Notes on a minibinder for fungal vacuolar protein-sorting-associated protein 25

The covered surface lies near the C-terminal end of the target, vacuolar protein-sorting-associated protein 25 from leotiomyceta. Loops, a helix and strand residues form a patch that mixes hydrophobic and charged side chains. All structures and binding effects here are computed, not measured, and may be mistaken.

Target: MTLPFPFPREHNWPPFFTPQPNTTTRQDQLRKWSDLIQSWCRHHRQYRLSLIEAVESPLFHNATLRKRLDIREARAVVDWMTKSEEEGGGGRRAEWIPDAGGGSSSGVMGSAQGQGPRTVAWIWWKRPEEWADLLVEWVEGTGQRGSVLTVYELIQGEGTMSQEFHGMDTDVMLRSLSVLVKRGKAQIFGGEGQEGVKFF

Starting binder: MSREERRREVRRLRREFRRLKREFRRELRRSRRLSRREKRQLEREVDQAEFEFARKSQQFKGEVDLEELKNYPIKIKLLIEFIQQ

The two are predicted to dock like this:
């Protein structure tokens, strides 16, 4: 059980839950929702956000105010978060997970063009490139360059207990390590569930 | 998992670790790609892993963490793969 999440002032302000028609006001509203979603996910150590579950949670439903976002409204926020700032979006602070939404009880995919139902997303309060930077800092600070480490050691090992990536989702860790591979800073070894890494 | 099942699994992991350590030493000796300095570093990594594996497999203050213990043979396998490149 985690400490209570400190909701921002706007979460207790009823108009925050009403999508604003003015473009400038809507952009500000979306930015505030994005910051909130990122902080919520960081606080709960939740790398994946399921909209079906989330719209019933305190994140999107303020029971005291009797205000909520429905799933369409929540999806619009996450869609905005997936776009870069150049696209008029939230700077790529989310990413839809393909086929994760296909586990709904209906079993029906709505899009014929390979667009999923957009139900489950990665939430990037740190993007994989930013996680990669943190990993490099840890490697340099602990003298682990040249050592072979298991992915388990990075996520669960005693040597990383003070690091924000401790307890990280394994798929996020592998994506973060893949950034380092592309930079020439790491090599990934092993099979699924038994991966290891060497840092250069 | 019962106490006896845990002890049986720990014994299995110890046997696997010893087998992999023997394979590691064979592969290290055969390697012409790695320098003498690099080989000594890998030997130190295996020695450290062995020390930690032994220590953690004998902890009695709480239940032995089998998920953690399983990572020691995995680490030796990964070192072997690195040598075989």
């Amino acid at each position: 059980m985690t400490l209570p999440f400190p909701f921002p002032r706007e979460h207790n302000w009823p108009p925050f839950f009403t999508p604003q028609p003015n473009t400038t006001t809507r952009q500000d509203q979306l930015r505030k929702w994005s910051d909130l979603i990122q902080s919520w996910c960081r606080h709960h150590r939740q790398y994946r956000l399921s909209l079906i579950e989330a719209v019933e949670s305190p994140l999107f439903h303020n029971a005291t105010l009797r205000k909520r976002l429905d799933i369409r409204e929540a999806r619009a926020v996450v869609d905005w978060m997936t776009k870069s700032e150049e696209e008029g979006g939230g700077g790529r602070r989310a990413e839809w997970i393909p086929d994760a939404g296909g586990g709904s009880s209906s079993g029906v995919m709505g899009s014929a063009q390979g667009q999923g139902p957009r139900t489950v997303a990665w939430i990037w309060w740190k993007r994989p490139e930013e996680w990669a930077d943190l990993l490099v800092e840890w490697v340099e600070g602990t003298g682990q360059r040249g050592s072979v480490l298991t992915v388990y050691e990075l996520i669960q090992g005693e040597g990383t207990m003070s690091q924000e990536f401790h307890g990280m989702d394994t798929d996020v860790m592998l994506r973060s390590l893949s950034v380092l591979v592309k930079r020439g800073k790491a090599q990934i070894f092993g099979g699924e569930g038994q991966e290891g890494v060497k840092f250069f | 998992m019962s106490r006896e099942e845990r002890r049986r699994e720990v014994r299995r992991l110890r046997r696997e670790f010893r087998r992999l350590k023997r394979e590691f030493r064979r592969e290290l000796r055969r390697s012409r790609r790695l320098s003498r300095r690099e080989k000594r570093q890998l030997e130190r990594e295996v020695d450290q892993a062995e020390f930690e594996f032994a220590r953690k497999s004998q902890q009695f203050k709480g239940e032995v963490d089998l998920e953690e213990l399983k990572n020691y043979p995995i680490k030796i396998k990964l070192l072997i793969e690195f040598i075989q490149q």

The binder has 85 residues, so higher numbers always belong to the target. From its second helix, Glu45 hydrogen-bonds to the Val148 backbone and Lys56 pairs with Glu158. On its third, Asn71 hydrogen-bonds to Thr150, Lys75 engages Glu153, Thr150 and the Val148 backbone, and Leu78 and Phe82 rest on Phe189. Each candidate changes the template, meaning the best binder so far, and is compared with it.

The first candidate changes glutamate 68 to arginine and lysine 75 to alanine. Its predicted binding strength seems lower than the template's. Arg68 removes a like-charge pairing with Glu158 and hydrogen-bonds to the Gln156 backbone, but Ala75 gives up the Glu153 salt bridge and the bond to Val148. Those losses probably outweigh the gain.

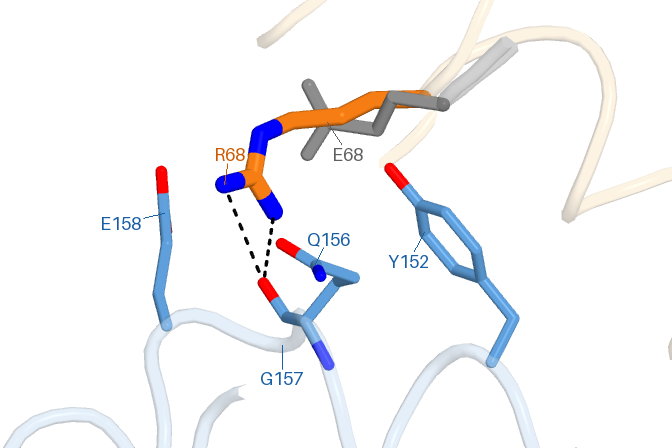
Glutamate 68 to arginine near Tyr152, Gln156 and Glu158, with the old side chain gray, the new one orange and target residues blue. Throughout, dashed lines are the polar contacts of just the one model drawn; the text counts only contacts that most of the models share.

With glutamate 45 to valine and leucine 78 to lysine, the candidate is expected to lose much of its affinity. No reliable pose emerges. Valine lacks the polar group to bond to the Val148 backbone, and lysine would bring charge against the Phe189 ring, so either could be responsible.

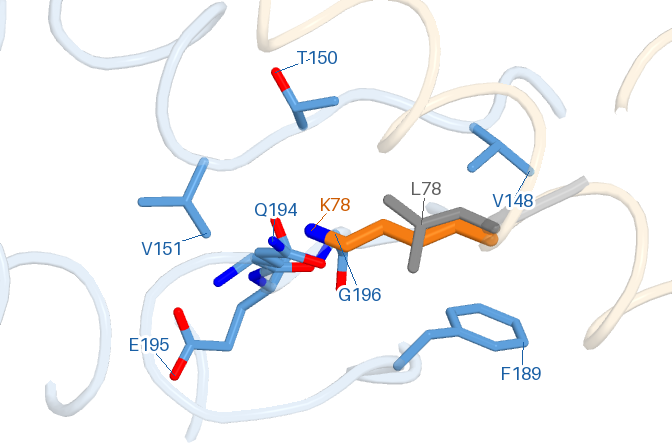
Leucine 78 to lysine, overlaid on the template's pose near Thr150, Phe189 and Gly196.

With isoleucine 74 to asparagine, lysine 75 to threonine and phenylalanine 82 to isoleucine in place, predicted binding falls steeply. The binder's placement is uncertain. Threonine is uncharged and probably too short to replace the links of Lys75, though altered packing against Gln194 and Phe189 may contribute.

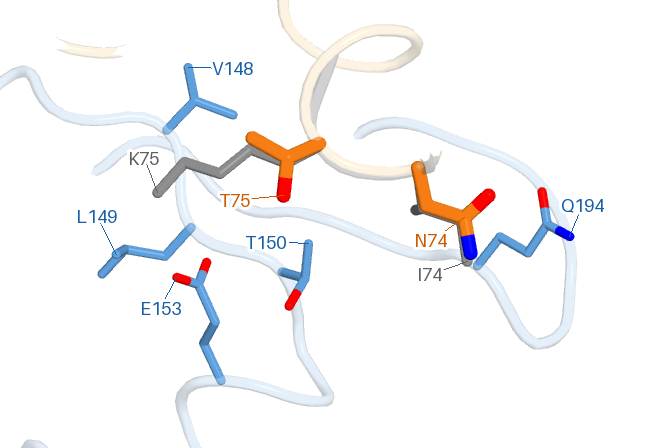
Lysine 75 to threonine and isoleucine 74 to asparagine, overlaid on the template's pose near Val148, Glu153 and Gln194.

For modelled binding, changing isoleucine 74 to tyrosine, lysine 75 to serine and phenylalanine 82 to tyrosine is very harmful. Again the pose is unresolved. Different substitutes at 74 and 82 fare no better, casting suspicion on the shared loss of Lys75.

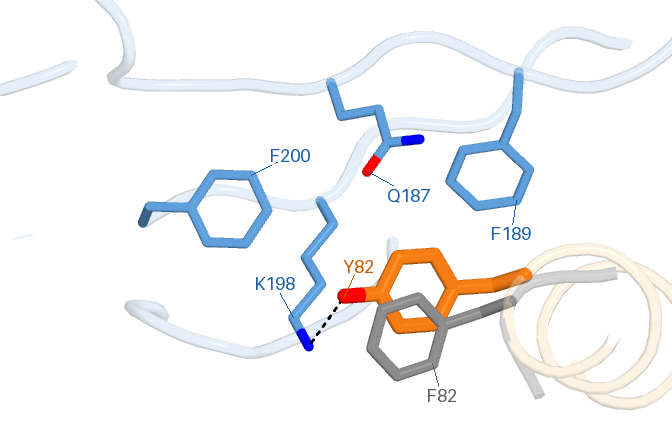
Phenylalanine 82 to tyrosine near Gln187, Phe189 and Lys198.

After lysine 70 to arginine and phenylalanine 82 to glutamine, predicted affinity is higher. Phe82 only leaned on Phe189 and Lys198, whereas Gln82 lies against Val148 and Phe189 and hydrogen-bonds to Lys198. Position 70 makes no lasting contact, so the glutamine is the likelier cause, though it is not tested alone. This becomes the template.

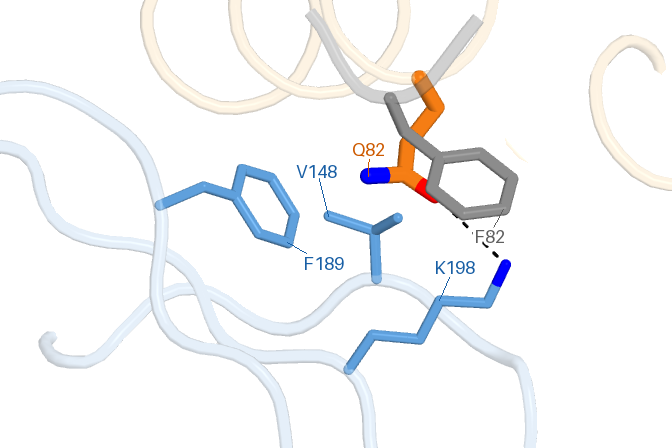
Phenylalanine 82 to glutamine near Val148, Phe189 and Lys198.

Computed affinity after valine 46 to alanine, glutamate 52 to glutamine and glutamate 67 to aspartate stands above the template's. Positions 46 and 52 have no stable contact, Asp67 only grazes the Tyr152 that Glu67 rested on, and Lys75 adds packing against Val148. These shifts do not clearly explain the gain. All three changes are kept.

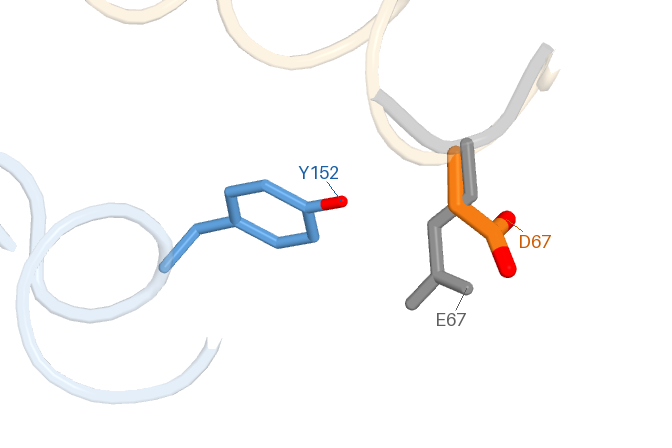
Glutamate 67 to aspartate beside Tyr152.

Next come isoleucine 74 to leucine, lysine 75 to tryptophan and leucine 78 to histidine. Predicted binding strength seems far lower, and no dependable pose is found. Tryptophan cannot form the salt bridge to Glu153, and polar histidine may suit Phe189 and Gly196 poorly.

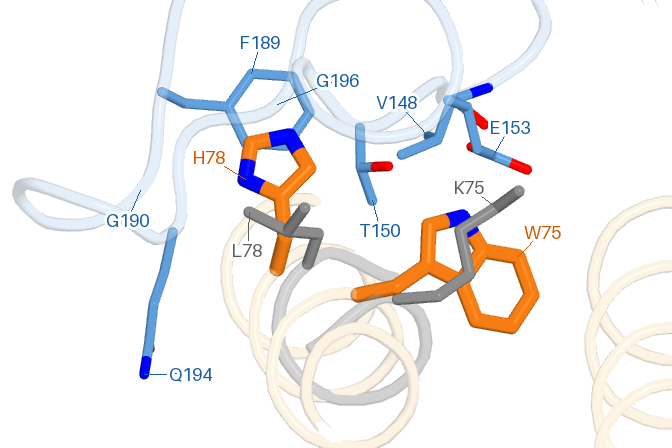
Leucine 78 to histidine and lysine 75 to tryptophan, overlaid on the template's pose near Glu153, Phe189 and Gly196.

The candidate with glutamine 58 to arginine, aspartate 65 to methionine and glutamate 68 to aspartate is predicted to gain affinity. The shorter Asp68 no longer sits close to Glu158 and adds side-chain and backbone hydrogen bonds with Tyr152, against which Asp67 now settles. Arg58 and Met65 make no persistent contact, so the better hold on Tyr152 is a plausible explanation. All three enter the template.

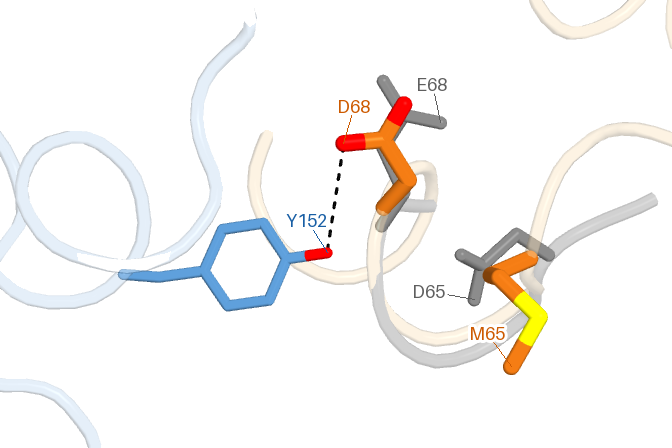
Glutamate 68 to aspartate and aspartate 65 to methionine near Tyr152.

With leucine 79 to arginine and glutamate 81 to glutamine, modelled binding falls sharply. Position 81 stays marginal, but Arg79 scarcely reaches Val148, where leucine gave hydrophobic packing. Glu45 and Lys75 both lose their bonds to the Val148 backbone, suggesting that the arginine unsettles the hold on this loop.

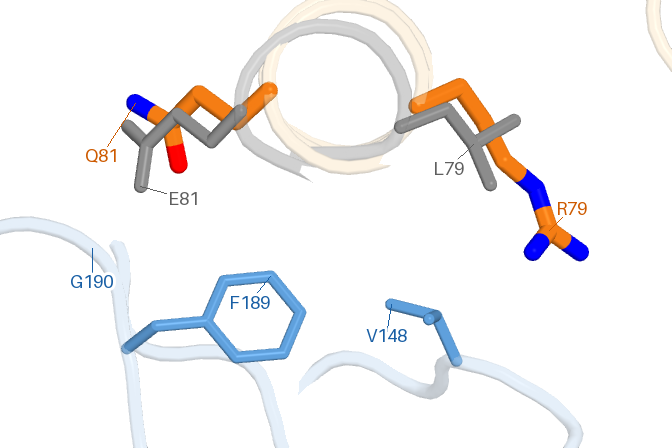
Glutamate 81 to glutamine and leucine 79 to arginine near Val148, Phe189 and Gly190.

For predicted binding, glutamate 45 to aspartate, aspartate 67 to serine and asparagine 71 to leucine are together strongly detrimental. Asp45 keeps its charge but appears too short to bond to Val148. Leu71 cannot hydrogen-bond to Thr150, Ser67 only brushes Tyr152, and Asp68 loses its backbone bond there. The blame cannot be divided.

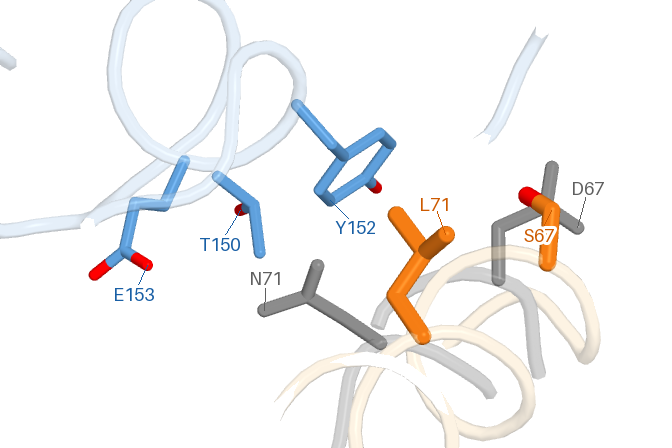
Asparagine 71 to leucine and aspartate 67 to serine near Thr150, Tyr152 and Glu153.

After leucine 78 to phenylalanine, glutamate 81 to aspartate and glutamine 85 to phenylalanine, expected affinity is much lower. Phe78 spreads beyond leucine's contacts onto Thr150, Gly190 and Glu195, but Lys75 comes off Thr150 and Gln82 off Phe189. Positions 81 and 85 lose their faint contacts. The ring may crowd its neighbours, so touching more of the target need not help.

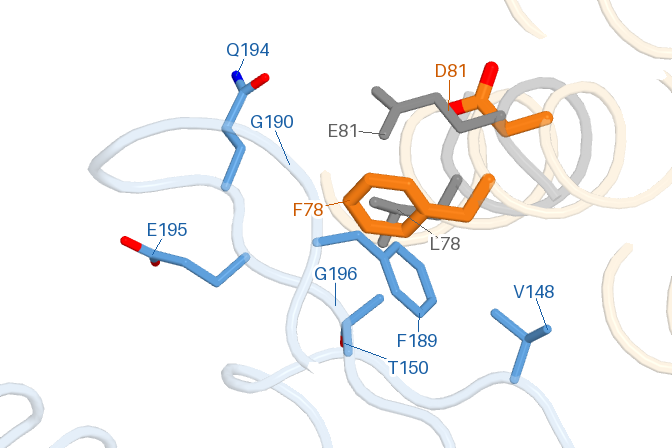
Leucine 78 to phenylalanine and glutamate 81 to aspartate near Thr150, Phe189, Gly190 and Glu195.

Predicted affinity after isoleucine 74 to valine, glutamine 82 to glutamate and glutamine 85 to asparagine stands about level with the template's. Val74 still meets Gln194, and Asn85 gives up only a faint contact with Gln187. Glu82 forms a salt bridge with Lys198 but leaves Phe189, perhaps an even trade. The template stays.

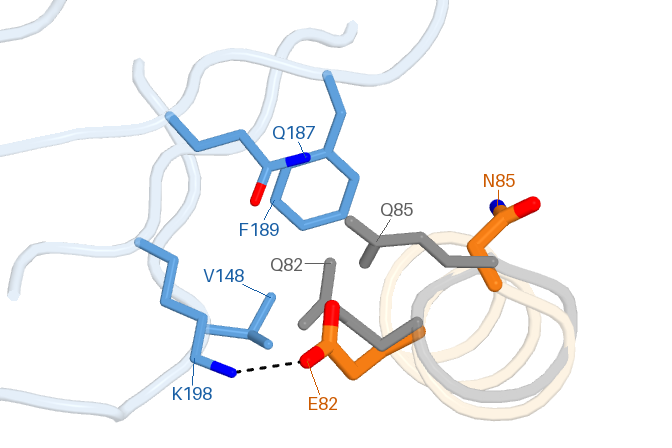
Glutamine 82 to glutamate and glutamine 85 to asparagine near Gln187, Phe189 and Lys198.

For asparagine 71 to tyrosine, lysine 75 to histidine and glutamine 82 to tyrosine, modelled binding strength seems lower. His75 keeps the Val148 backbone bond but not the salt bridge. Tyr71 trades Thr150 for a bond to the Gly193 backbone, while Asp67 and Asp68 loosen on Tyr152. Tyr82 still bonds to Lys198 and Gln85 gains a bond to Gln187, apparently without making up the difference.

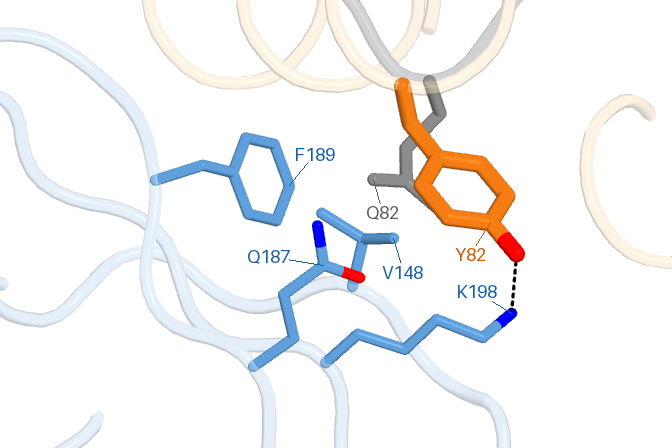
Glutamine 82 to tyrosine near Val148, Phe189 and Lys198.

The candidate with isoleucine 74 to glutamate and glutamine 82 to isoleucine is predicted to lose a great deal of affinity. Both positions keep their packing, but Ile82 cannot hydrogen-bond to Lys198, and Glu74 puts charge where a hydrophobic group met Gln194. Glu45 even gains a bond to Ser147, so the contacts only partly explain so large a drop.

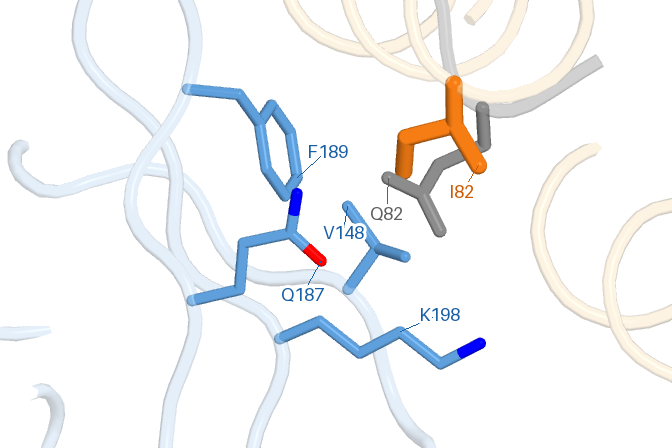
Glutamine 82 to isoleucine near Val148, Phe189 and Lys198.

With glutamate 45 to tyrosine, lysine 56 to glutamate and lysine 75 to glutamate, computed binding plunges. No trustworthy pose remains. The charge reversals would turn salt bridges with Glu158 and Glu153 into repulsions, and tyrosine may fit poorly beside Ser147.

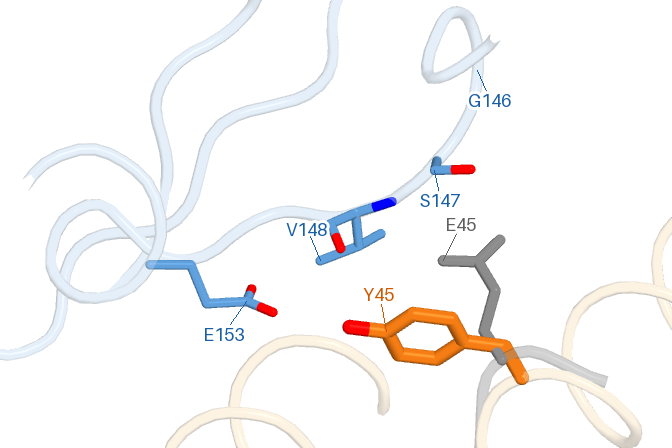
Glutamate 45 to tyrosine, overlaid on the template's pose near Gly146, Ser147 and Val148.

For predicted binding, glutamate 45 to leucine with leucine 78 to histidine is severely harmful. The complex is poorly defined, even with Lys75 intact. As with the earlier pair at these positions, a hydrogen-bonding group is removed beside Val148 and a polar one introduced beside Phe189, and their effects cannot be separated.

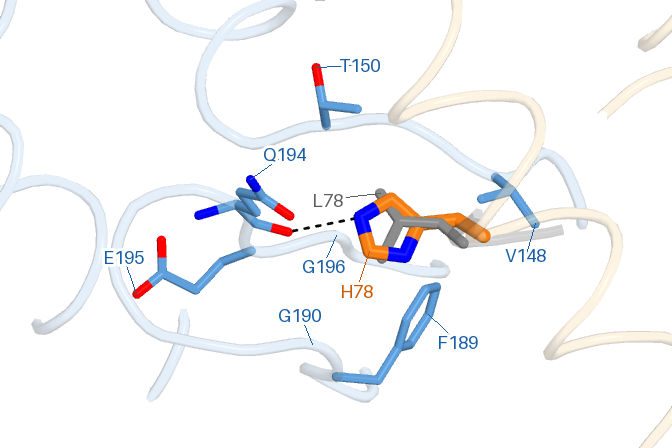
Leucine 78 to histidine, overlaid on the template's pose near Thr150, Phe189 and Gly196.

After glutamine 41 to leucine, lysine 75 to tyrosine and leucine 79 to tyrosine, predicted affinity is far lower. The binder finds no convincing placement. Gln41 only skimmed Ser147, so the likelier causes are the lost lysine charge and the bulky rings around Val148.

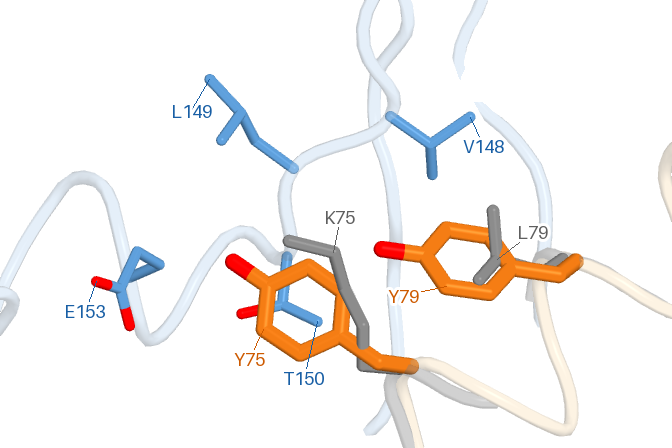
Lysine 75 to tyrosine and leucine 79 to tyrosine, overlaid on the template's pose near Val148, Thr150 and Glu153.

The best design overall is the template reached with the eighth candidate, carrying Ala46, Gln52, Arg58, Met65, Asp67, Asp68, Arg70 and Gln82. Its modelled interface is confident, and it is predicted to bind far better than the starting binder.

Final binder: MSREERRREVRRLRREFRRLKREFRRELRRSRRLSRREKRQLEREADQAEFQFARKSRQFKGEVMLDDLRNYPIKIKLLIEQIQQ

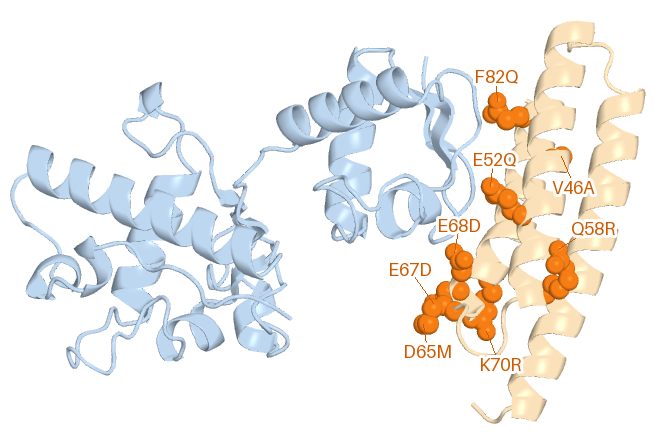
The final complex, with the target pale blue, the binder pale orange and side chains that differ from the start as orange spheres.

The predictions favor a binder that holds the target's Val148 backbone through Glu45 and Lys75, and meets Glu153 and Glu158 with Lys75 and Lys56. They favor Asp67, Asp68 and Asn71 around Tyr152 and Thr150, with leucines at 78 and 79 against Phe189 and Val148. Position 74 seems suited to isoleucine or valine, and position 82 to glutamine or glutamate reaching Lys198. They disfavor replacing Lys75, shortening Glu45 or making it hydrophobic, and putting charges or rings at 78 and 79. Since every candidate combines changes, these preferences for single positions remain inferences.